A binder for this site on a DUF3253 domain-containing protein from Pyrenophora faced a mixed chemical problem. It had to cover leucine, methionine and aromatic side chains while also accommodating the acidic residues and backbone polar groups beside them, which are costly to bury without a partner. Every effect on binding described here, like every structure, came from computation rather than experiment.

Target sequence: MFLSNYFALPRRLGALASGDWLYAMALDDAQREVILRHADRLLSTRAWPKTICPSEIARALSRQELETLDASEWRDTMDAIRELVWEKRAAGEVEVMQKGQLVEAESLEHVRGPIRVRNIKK

Starting binder sequence: SEEELRKYAESQGLDEKKFKMLVRFRDNLEKFASEEEFLSKNPKAAKAFIKEKIEQLAEKLKKQ

The two are predicted to dock like this:
């Protein structure tokens, strides 16, 4: 955990400069784990080439998990989830798609509208 | 300080939950700046960077 954060520091400075990871940076370790646990489960069980949307992750959160996230309801978590998905994309773990096409944007701020996500094909 | 950040959040119309997000964000960003090679060696730049990012997150939170 600490080593993975250290390894990602140069990329995070560039991403923070561009406005990415603002919501993700507002999370503590427990909050990140709650979101990532559901993301990893949904991504690993969705048969490739099928995708999930970030709202599937948000809607999987229990009431207790929403309280951990200081969220009144699942929609409050969507921006943080989108940024964590983008972080996984930057790490080469997932693909992000819109309208059936891979998103080629360099920054999440330039991505408008709903996204779909799937694990990288192995 | 946390009190100054609370007054700032109130001036931006942010509720208590969004204020809590700003507090965690600032704390995490200060830790990040203390560990980042350039920012840790340039305190004035780090302070300006943190201020700018707090303002950016606050603006996004106002639009929710």
């Amino acid at each position: 955990m600490f080593l993975s954060n250290y390894f990602a520091l140069p990329r995070r400075l560039g991403a923070l400069a561009s406005g990415d990871w603002l919501y993700a940076m507002a999370l503590d370790d427990a909050q990140r784990e709650v979101i990532l646990r559901h993301a990893d489960r949904l991504l690993s069980t969705r048969a490739w080439p099928k995708t999930i949307c970030p709202s599937e992750i948000a809607r999987a959160l229990s009431r207790q998990e929403l309280e951990t996230l200081d969220a009144s309801e699942w929609r409050d978590t969507m921006d943080a989830i989108r940024e964590l998905v983008w972080e996984k994309r930057a790490a080469g773990e997932v693909e992000v798609m819109q309208k059936g096409q891979l998103v080629e944007a360099e920054s999440l701020e330039h991505v408008r509208g709903p996204i779909r996500v799937r694990n990288i094909k192995k | 300080s946390e009190e100054e950040l609370r007054k700032y959040a109130e001036s931006q119309g942010l509720d208590e939950k969004k204020f809590k997000m700003l507090v965690r964000f600032r704390d995490n960003l200060e830790k990040f700046a203390s560990e980042e090679e350039f920012l840790s060696k340039n305190p004035k730049a780090a302070k300006a960077f943190i201020k700018e990012k707090i303002e950016q997150l606050a603006e996004k939170l106002k639009k929710q």

The binder, a 64-residue miniprotein, met the target mainly through helices 2 and 4. On helix 2, Phe25 and Phe32 lay against hydrophobic target residues, while Lys17, Arg24 and Asn28 made polar contacts. Helix 4 contributed Phe49, Lys53, Leu57 and Lys60. All mutations were in the binder, and each variant was built from and compared with the baseline, the best design up to that point.

## Variant 1: Arg24Ala, Leu39Pro

With Arg24Ala and Leu39Pro, predicted affinity declined from the baseline. Arg24 had formed a salt bridge with target Asp70 and hydrogen bonds to target Gln31 and the Ala26 backbone, none of which alanine's methyl group could supply. Pro39 gave up a slight touch on target Leu13 and may also have disturbed helix 3, so the cause could not be assigned to one mutation.

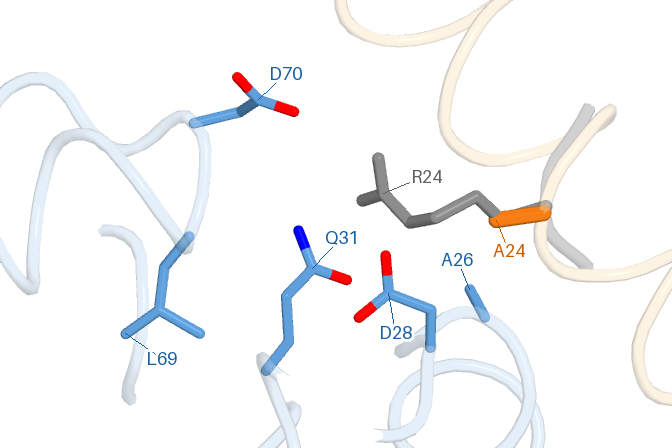
Arg24Ala near target Ala26, Gln31 and Asp70, with the old side chain in gray, the new one in orange and target residues in blue. These views use one predicted model apiece and draw its polar contacts as dashes; only those that persist from model to model count as bonds in the text.

## Variant 2: Lys17Leu, Leu29Pro

Upon Lys17Leu and Leu29Pro, the complex was predicted to form far less readily, and no reliable pose emerged. Lys17 had rested on target Asp70 and hydrogen-bonded to Ser72, a polar setting ill suited to leucine. Leu29 had only grazed the target, but proline lacks the amide hydrogen that a helix needs and may have distorted helix 2.

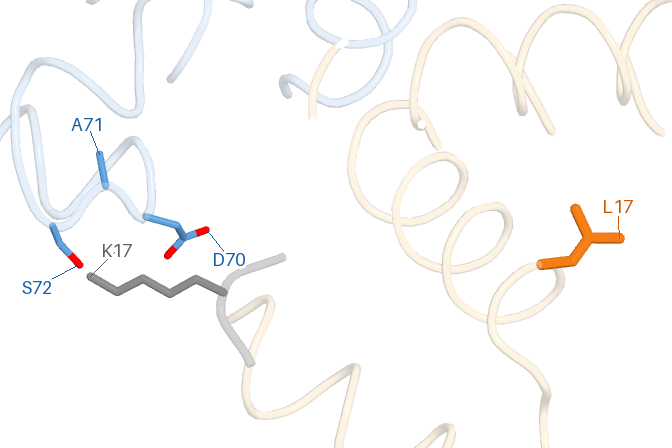
Lys17Leu, overlaid on the baseline pose, near target Asp70, Ala71 and Ser72.

## Variant 3: Glu35Asp, Lys53Pro

Checked in silico, Glu35Asp with Lys53Pro looked like a downgrade, and the binder could not be placed with confidence. Glu35 had merely brushed target Leu9, whereas Lys53 had hydrogen-bonded to the backbone of target Leu16 and Ala17. Proline seemed the likelier cause, since it removed that donor and could bend helix 4.

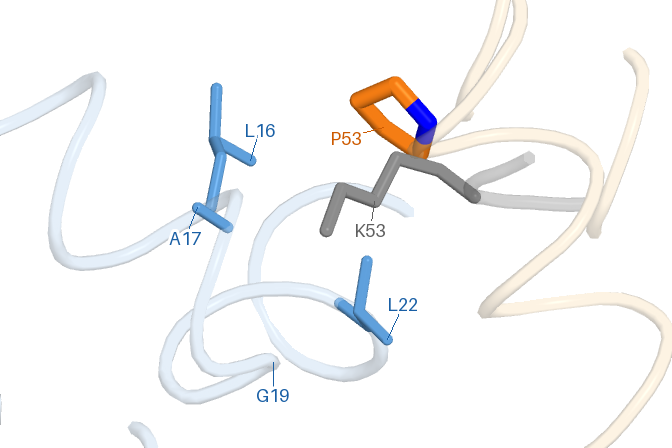
Lys53Pro near target Leu16, Ala17 and Leu22.

## Variant 4: Arg24Glu, Gln56Val, Lys60Leu

With Arg24Glu, Gln56Val and Lys60Leu, predicted engagement with the target faded sharply, leaving the binding mode uncertain. Glutamate put a negative charge where Arg24 had paired with target Asp70, plausibly turning attraction into repulsion. Lys60 had lain against target Leu22 and Tyr23, and Gln56 at the margin of Gly19 and Leu22; their roles in the decline were unresolved.

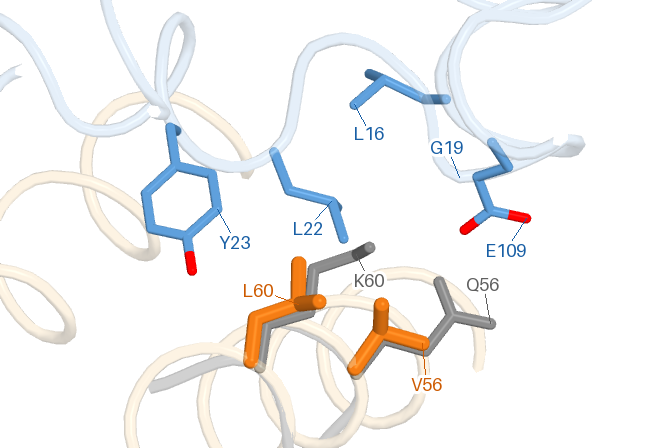
Lys60Leu and Gln56Val, overlaid on the baseline pose, near target Gly19, Leu22, Tyr23 and Glu109.

## Variant 5: Leu57Arg, Gln64Lys

After Leu57Arg and Gln64Lys, predicted binding was much weaker, with no dependable model of the complex. Leu57 had covered target Leu22 and Tyr23, where a charged arginine would probably be costly to bury. The terminal Gln64 had hydrogen-bonded to target Tyr23 and Asp79, and lysine might not have reproduced that arrangement.

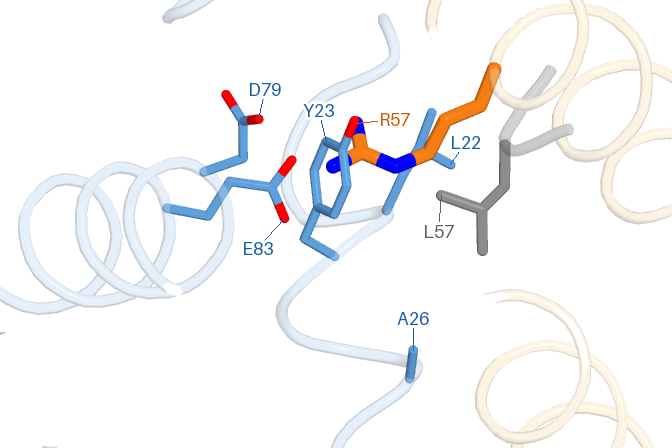
Leu57Arg, overlaid on the baseline pose, near target Leu22, Tyr23 and Ala26.

## Variant 6: Met21Gln, Asp27Lys

For Met21Gln with Asp27Lys, computed affinity improved, and the variant became the baseline. The contacts did not explain the gain. Met21 had packed against target Tyr23, Gln21 only skimmed Tyr23 and Ala26, and position 27 had no persistent contact before or after. Lysine may have favored the helix or complemented the site's acidic residues from a distance.

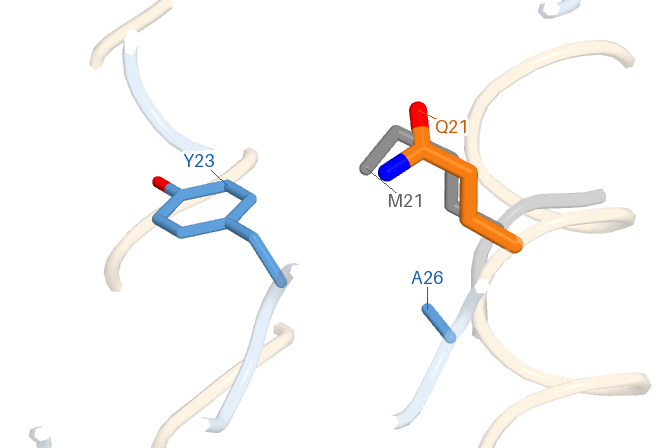
Met21Gln near target Tyr23 and Ala26.

## Variant 7: Phe25Val, Leu39Trp

Upon Phe25Val and Leu39Trp, the modelled complex formed far less readily. Val25 retained target Met25 and Ala26 but no longer reached Leu22, and Trp39 found no lasting partner. Binder Arg24 stopped packing against target Gln31, and binder Asn28 lost its hydrogen bond to the target Leu27 backbone. New contacts with target Trp21 did not compensate. A small, β-branched side chain may have fitted this helical position poorly.

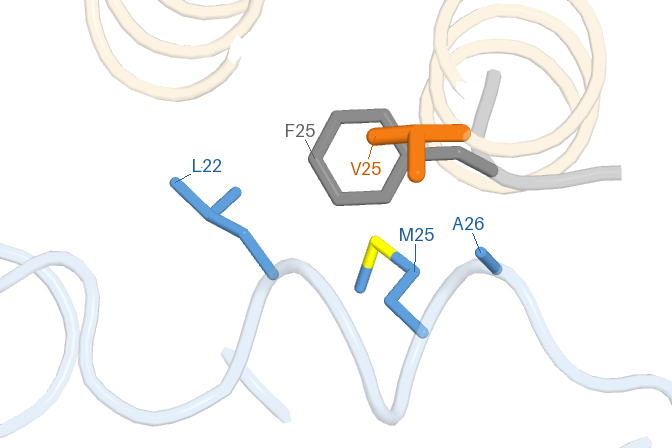
Phe25Val near target Leu22, Met25 and Ala26.

## Variant 8: Phe25Leu, Glu30Gln, Ser34Glu

In silico, Phe25Leu with Glu30Gln and Ser34Glu looked like a large upgrade, and all three were carried forward. Like valine, Leu25 kept target Met25 and Ala26 and lost Leu22, so that loss alone could not explain the previous decline. Here packing increased nearby: binder Arg24 met target Ala26, Leu29 met target Met25, and Lys53 met target Leu22. Leucine, which favors helices and is less bulky than phenylalanine, may have let the surfaces settle together. Positions 30 and 34 made no stable contact but could have contributed indirectly.

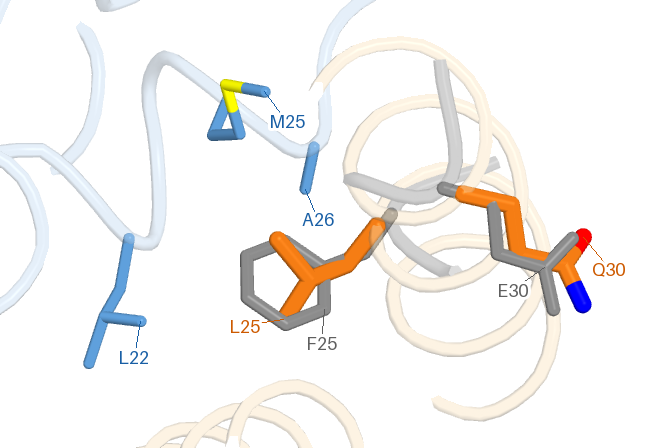
Phe25Leu and Glu30Gln, shown with target Leu22, Met25 and Ala26.

## Variant 9: Gln56Lys, Leu57Phe

With Gln56Lys and Leu57Phe, predicted engagement remained about steady, and the baseline was retained. Lys56 packed against target Gly19 and Leu22 and formed a salt bridge with Glu109, while Phe57 added target Ala26 to leucine's contacts. Binder Gln64 lost its hydrogen bond to target Tyr23 and gained one to the Asp76 backbone. A more extensive interface thus brought no clear advantage.

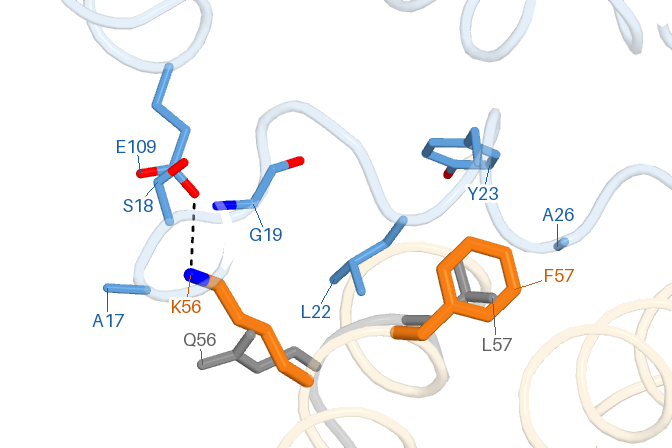
Leu57Phe and Gln56Lys near target Gly19, Leu22, Tyr23, Ala26 and Glu109.

## Variant 10: Gln21Val, Lys53Val

After Gln21Val and Lys53Val, computed binding was weaker. Position 21 remained marginal, but Val53 lost lysine's hydrogen bonds to the backbone of target Leu16 and Ala17 and scarcely reached Leu22. This suggested that position 53 benefited from both length and a donor at its tip.

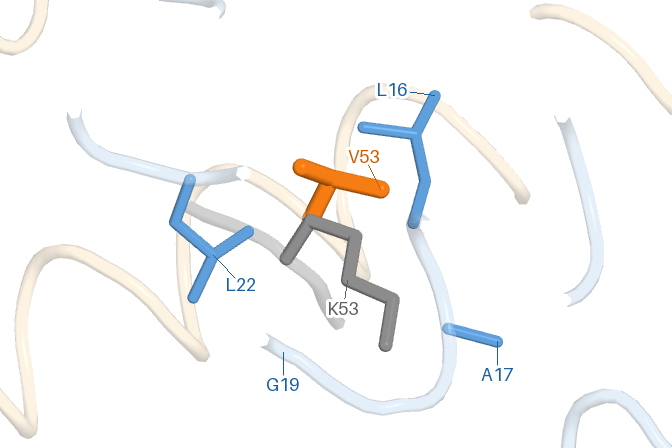
Lys53Val near target Leu16, Ala17 and Leu22.

## Variant 11: Phe32Trp, Glu36Asn

For Phe32Trp with Glu36Asn, predicted affinity rose, and the pair entered the baseline. Phe32 had by then only glanced off target Leu13 and Met25, whereas the larger indole packed against target Leu16. Asn36 gave up a faint contact with target Leu13, and binder Arg24 gained packing against target Asp28. Better hydrophobic coverage was a plausible explanation, although the two mutations were not separated.

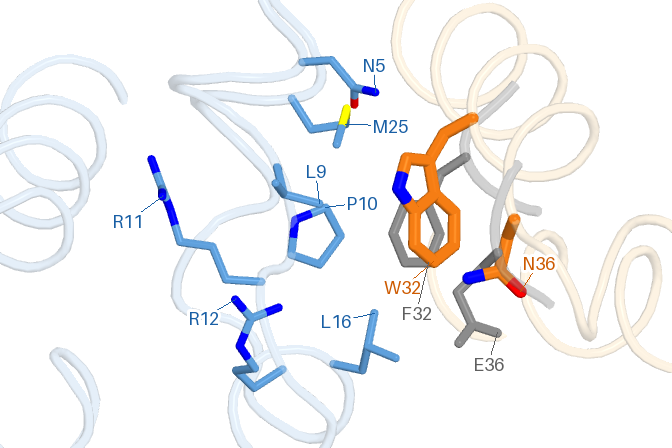
Phe32Trp and Glu36Asn, shown with target Leu9, Leu16 and Met25.

## Variant 12: Gln21His, Phe49Met

Upon Gln21His and Phe49Met, the complex was expected to form less readily. His21 gained a hydrogen bond to the target Asp70 backbone, but Met49 held only target Leu16, where phenylalanine had also contacted Trp21. The salt bridge from binder Lys60 to target Glu109, present in the baseline, was among the other losses. A flexible thioether may have been a poor substitute for an aromatic ring here.

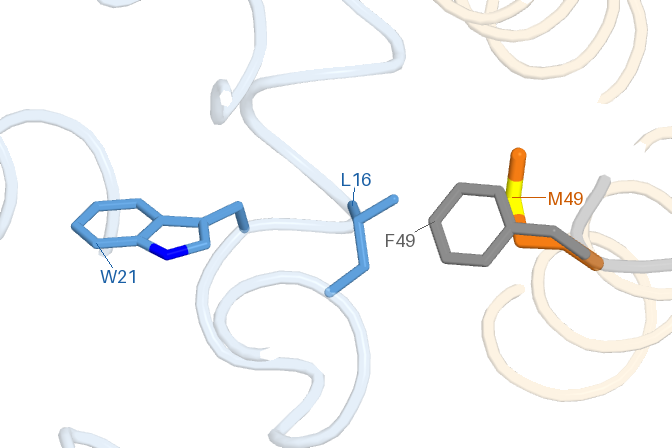
Phe49Met near target Leu16 and Trp21.

## Variant 13: Arg24Leu, Leu57Ile

Assessed computationally, Arg24Leu with Leu57Ile looked like a severe downgrade, without a trustworthy pose. Leucine could not replace the bonds from Arg24 to target Ala26, Gln31 and Asp70, consistent with the alanine and glutamate variants. Isoleucine kept position 57 hydrophobic, though its branching may have fitted target Leu22 and Tyr23 less well.

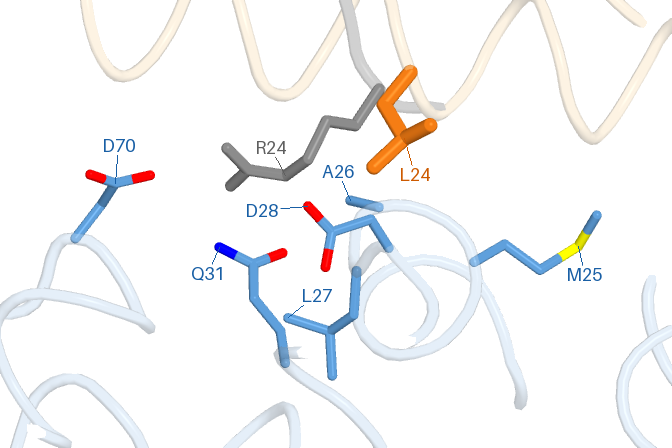
Arg24Leu near target Ala26, Asp28, Gln31 and Asp70.

## Variant 14: Glu35Lys, Gln56Pro

With Glu35Lys and Gln56Pro, modelled engagement fell steeply, and no convincing complex was obtained. Glu35 and Gln56 had made only glancing contact with target Met1 and Leu22, respectively, so lost contacts explained little. Proline probably disrupted helix 4 next to Leu57, although the charge reversal could not be excluded.

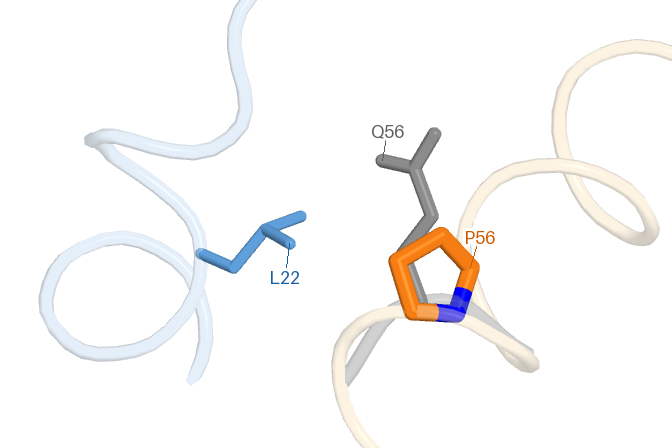
Gln56Pro, overlaid on the baseline pose, near target Leu22.

## Variant 15: Trp32Leu, Glu34Ser, Lys63Arg

After Trp32Leu, Glu34Ser and Lys63Arg, predicted binding weakened. Leu32 packed against target Leu13 instead of Leu16, and binder Leu29, Phe49 and Lys53 all lost target Trp21. Positions 34 and 63 stayed clear of the target. The smaller residue at 32 may have shifted the hydrophobic cluster, but reverting position 34 could also have mattered.

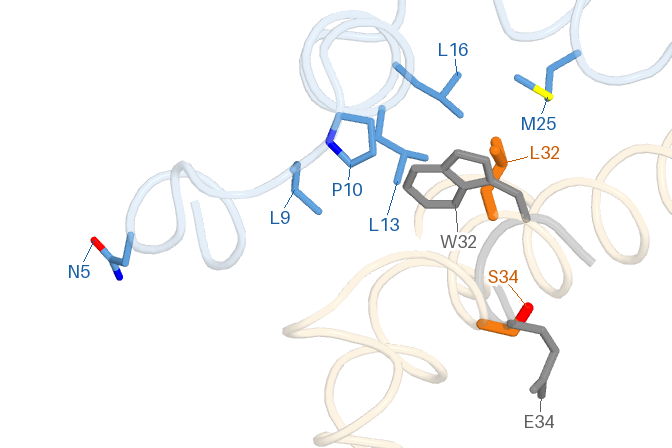
Trp32Leu and Glu34Ser, shown with target Leu13, Leu16 and Met25.

## Variant 16: Gln21Ala, Trp32Phe

For Gln21Ala with Trp32Phe, predicted affinity showed no real departure from the baseline, which was kept. Phe32 preserved packing against target Leu16 and added packing and a backbone hydrogen bond with target Tyr6, while Ala21 remained peripheral. Binder Lys60 lost its salt bridge, and Gln64 its bond to target Tyr23. Either aromatic residue therefore seemed workable at 32, which tempered the case for tryptophan specifically.

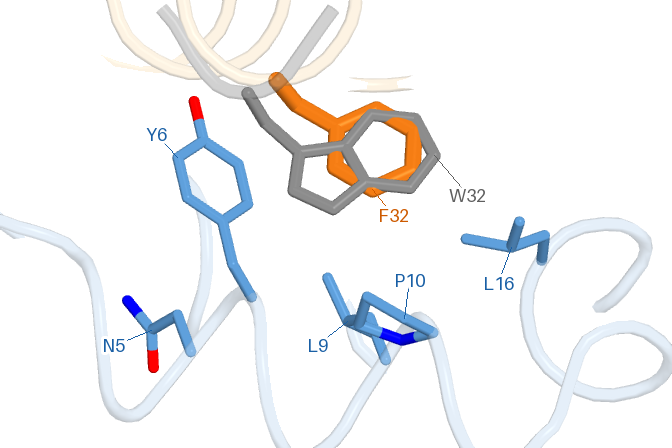
Trp32Phe near target Tyr6, Leu9 and Leu16.

## Variant 17: Lys17Arg, Leu29Phe, Lys31Leu

Upon Lys17Arg, Leu29Phe and Lys31Leu, the modelled complex formed less readily. Arg17 lay along target Asp70, Ala71 and Ser72 without lysine's hydrogen bond, and Leu31 gained target Tyr6. Phe29 kept target Met25 but lost Trp21, as binder Phe49 and Lys53 also did. The bulkier ring may have crowded the packing around that tryptophan.

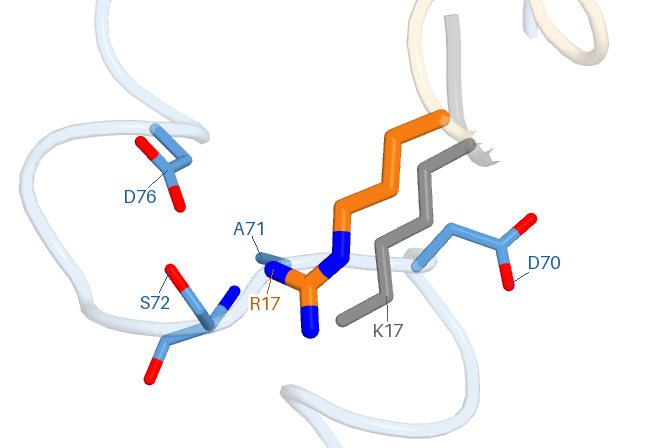
Lys17Arg near target Asp70, Ala71 and Ser72.

## Variant 18: Lys17Asn, Lys53Ile

In silico, Lys17Asn with Lys53Ile looked like a downgrade. The shorter Asn17 hydrogen-bonded to the target Asp70 backbone instead of Ser72. Ile53 kept target Trp21 but lost Leu22 and the bond to the Leu16 backbone, and binder Phe49 lost target Trp21. As with valine, hydrophobic character alone appeared insufficient at 53.

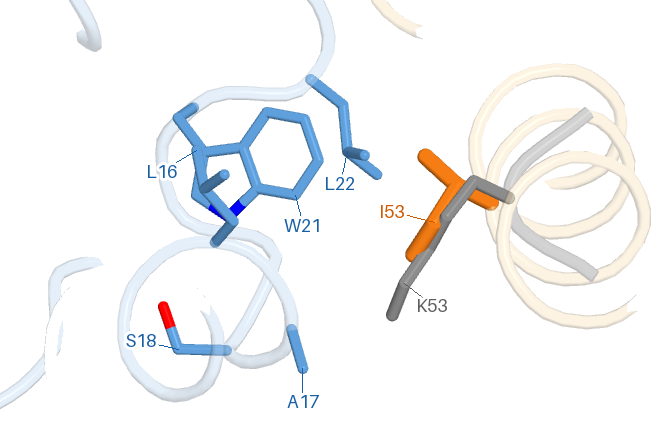
Lys53Ile near target Leu16, Trp21 and Leu22.

## Variant 19: Lys53Gln, Leu61Lys

With Lys53Gln and Leu61Lys, predicted engagement dropped markedly, and the binder's placement became unreliable. Glutamine can donate hydrogen bonds but is shorter than lysine and uncharged, so it may not have reached the target Leu16 backbone. Leu61 had only brushed target Tyr23, yet replacing it with a charge might have destabilized the binder itself.

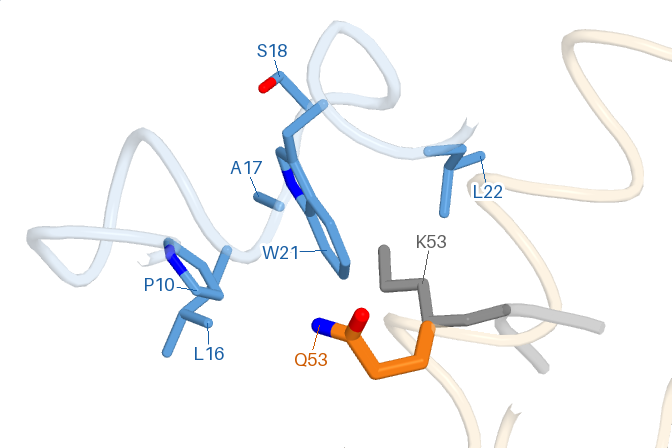
Lys53Gln, overlaid on the baseline pose, near target Leu16, Trp21 and Leu22.

## Final design

Variant 11 was the best design overall, with a confidently modelled interface and predicted binding far stronger than at the start. It carried Met21Gln, Phe25Leu, Asp27Lys, Glu30Gln, Phe32Trp, Ser34Glu and Glu36Asn. In its final model, Leu25 contacted target Leu22 as well as Met25 and Ala26.

Final binder sequence: SEEELRKYAESQGLDEKKFKQLVRLRKNLQKWAEENEFLSKNPKAAKAFIKEKIEQLAEKLKKQ

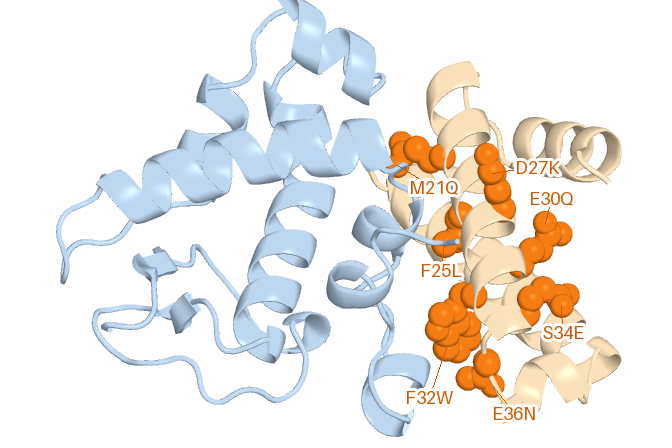
The whole final complex, with the target in pale blue, the binder in pale orange and side chains that differ from the start as orange spheres.

## What the predictions favored

The predictions favored a hydrophobic center over target Leu16, Trp21, Leu22, Tyr23, Met25 and Ala26. On the binder, this meant leucine at 25 and 29, an aromatic residue at 32, phenylalanine at 49, and leucine or possibly phenylalanine at 57.

Around that center they favored long, basic side chains. Arg24 tied together target Ala26, Gln31 and Asp70, Lys53 combined packing with a bond to the target Leu16 backbone, and Lys17 reached target Asp70 and Ser72. Every variant replacing one of these ranked lower, though always alongside other mutations. Binder Asn28, Lys60 and Gln64 completed the polar rim, bonding to the target's backbone at Met25 and Leu27, to Glu109, and to Tyr23 and Asp79, respectively.

The predictions argued against proline within the helices, a charge at 57, β-branched residues at 25 or 53, and the loss of the positive charge at 24. Added contacts were not enough unless the hydrophobic center and its polar anchors stayed in place.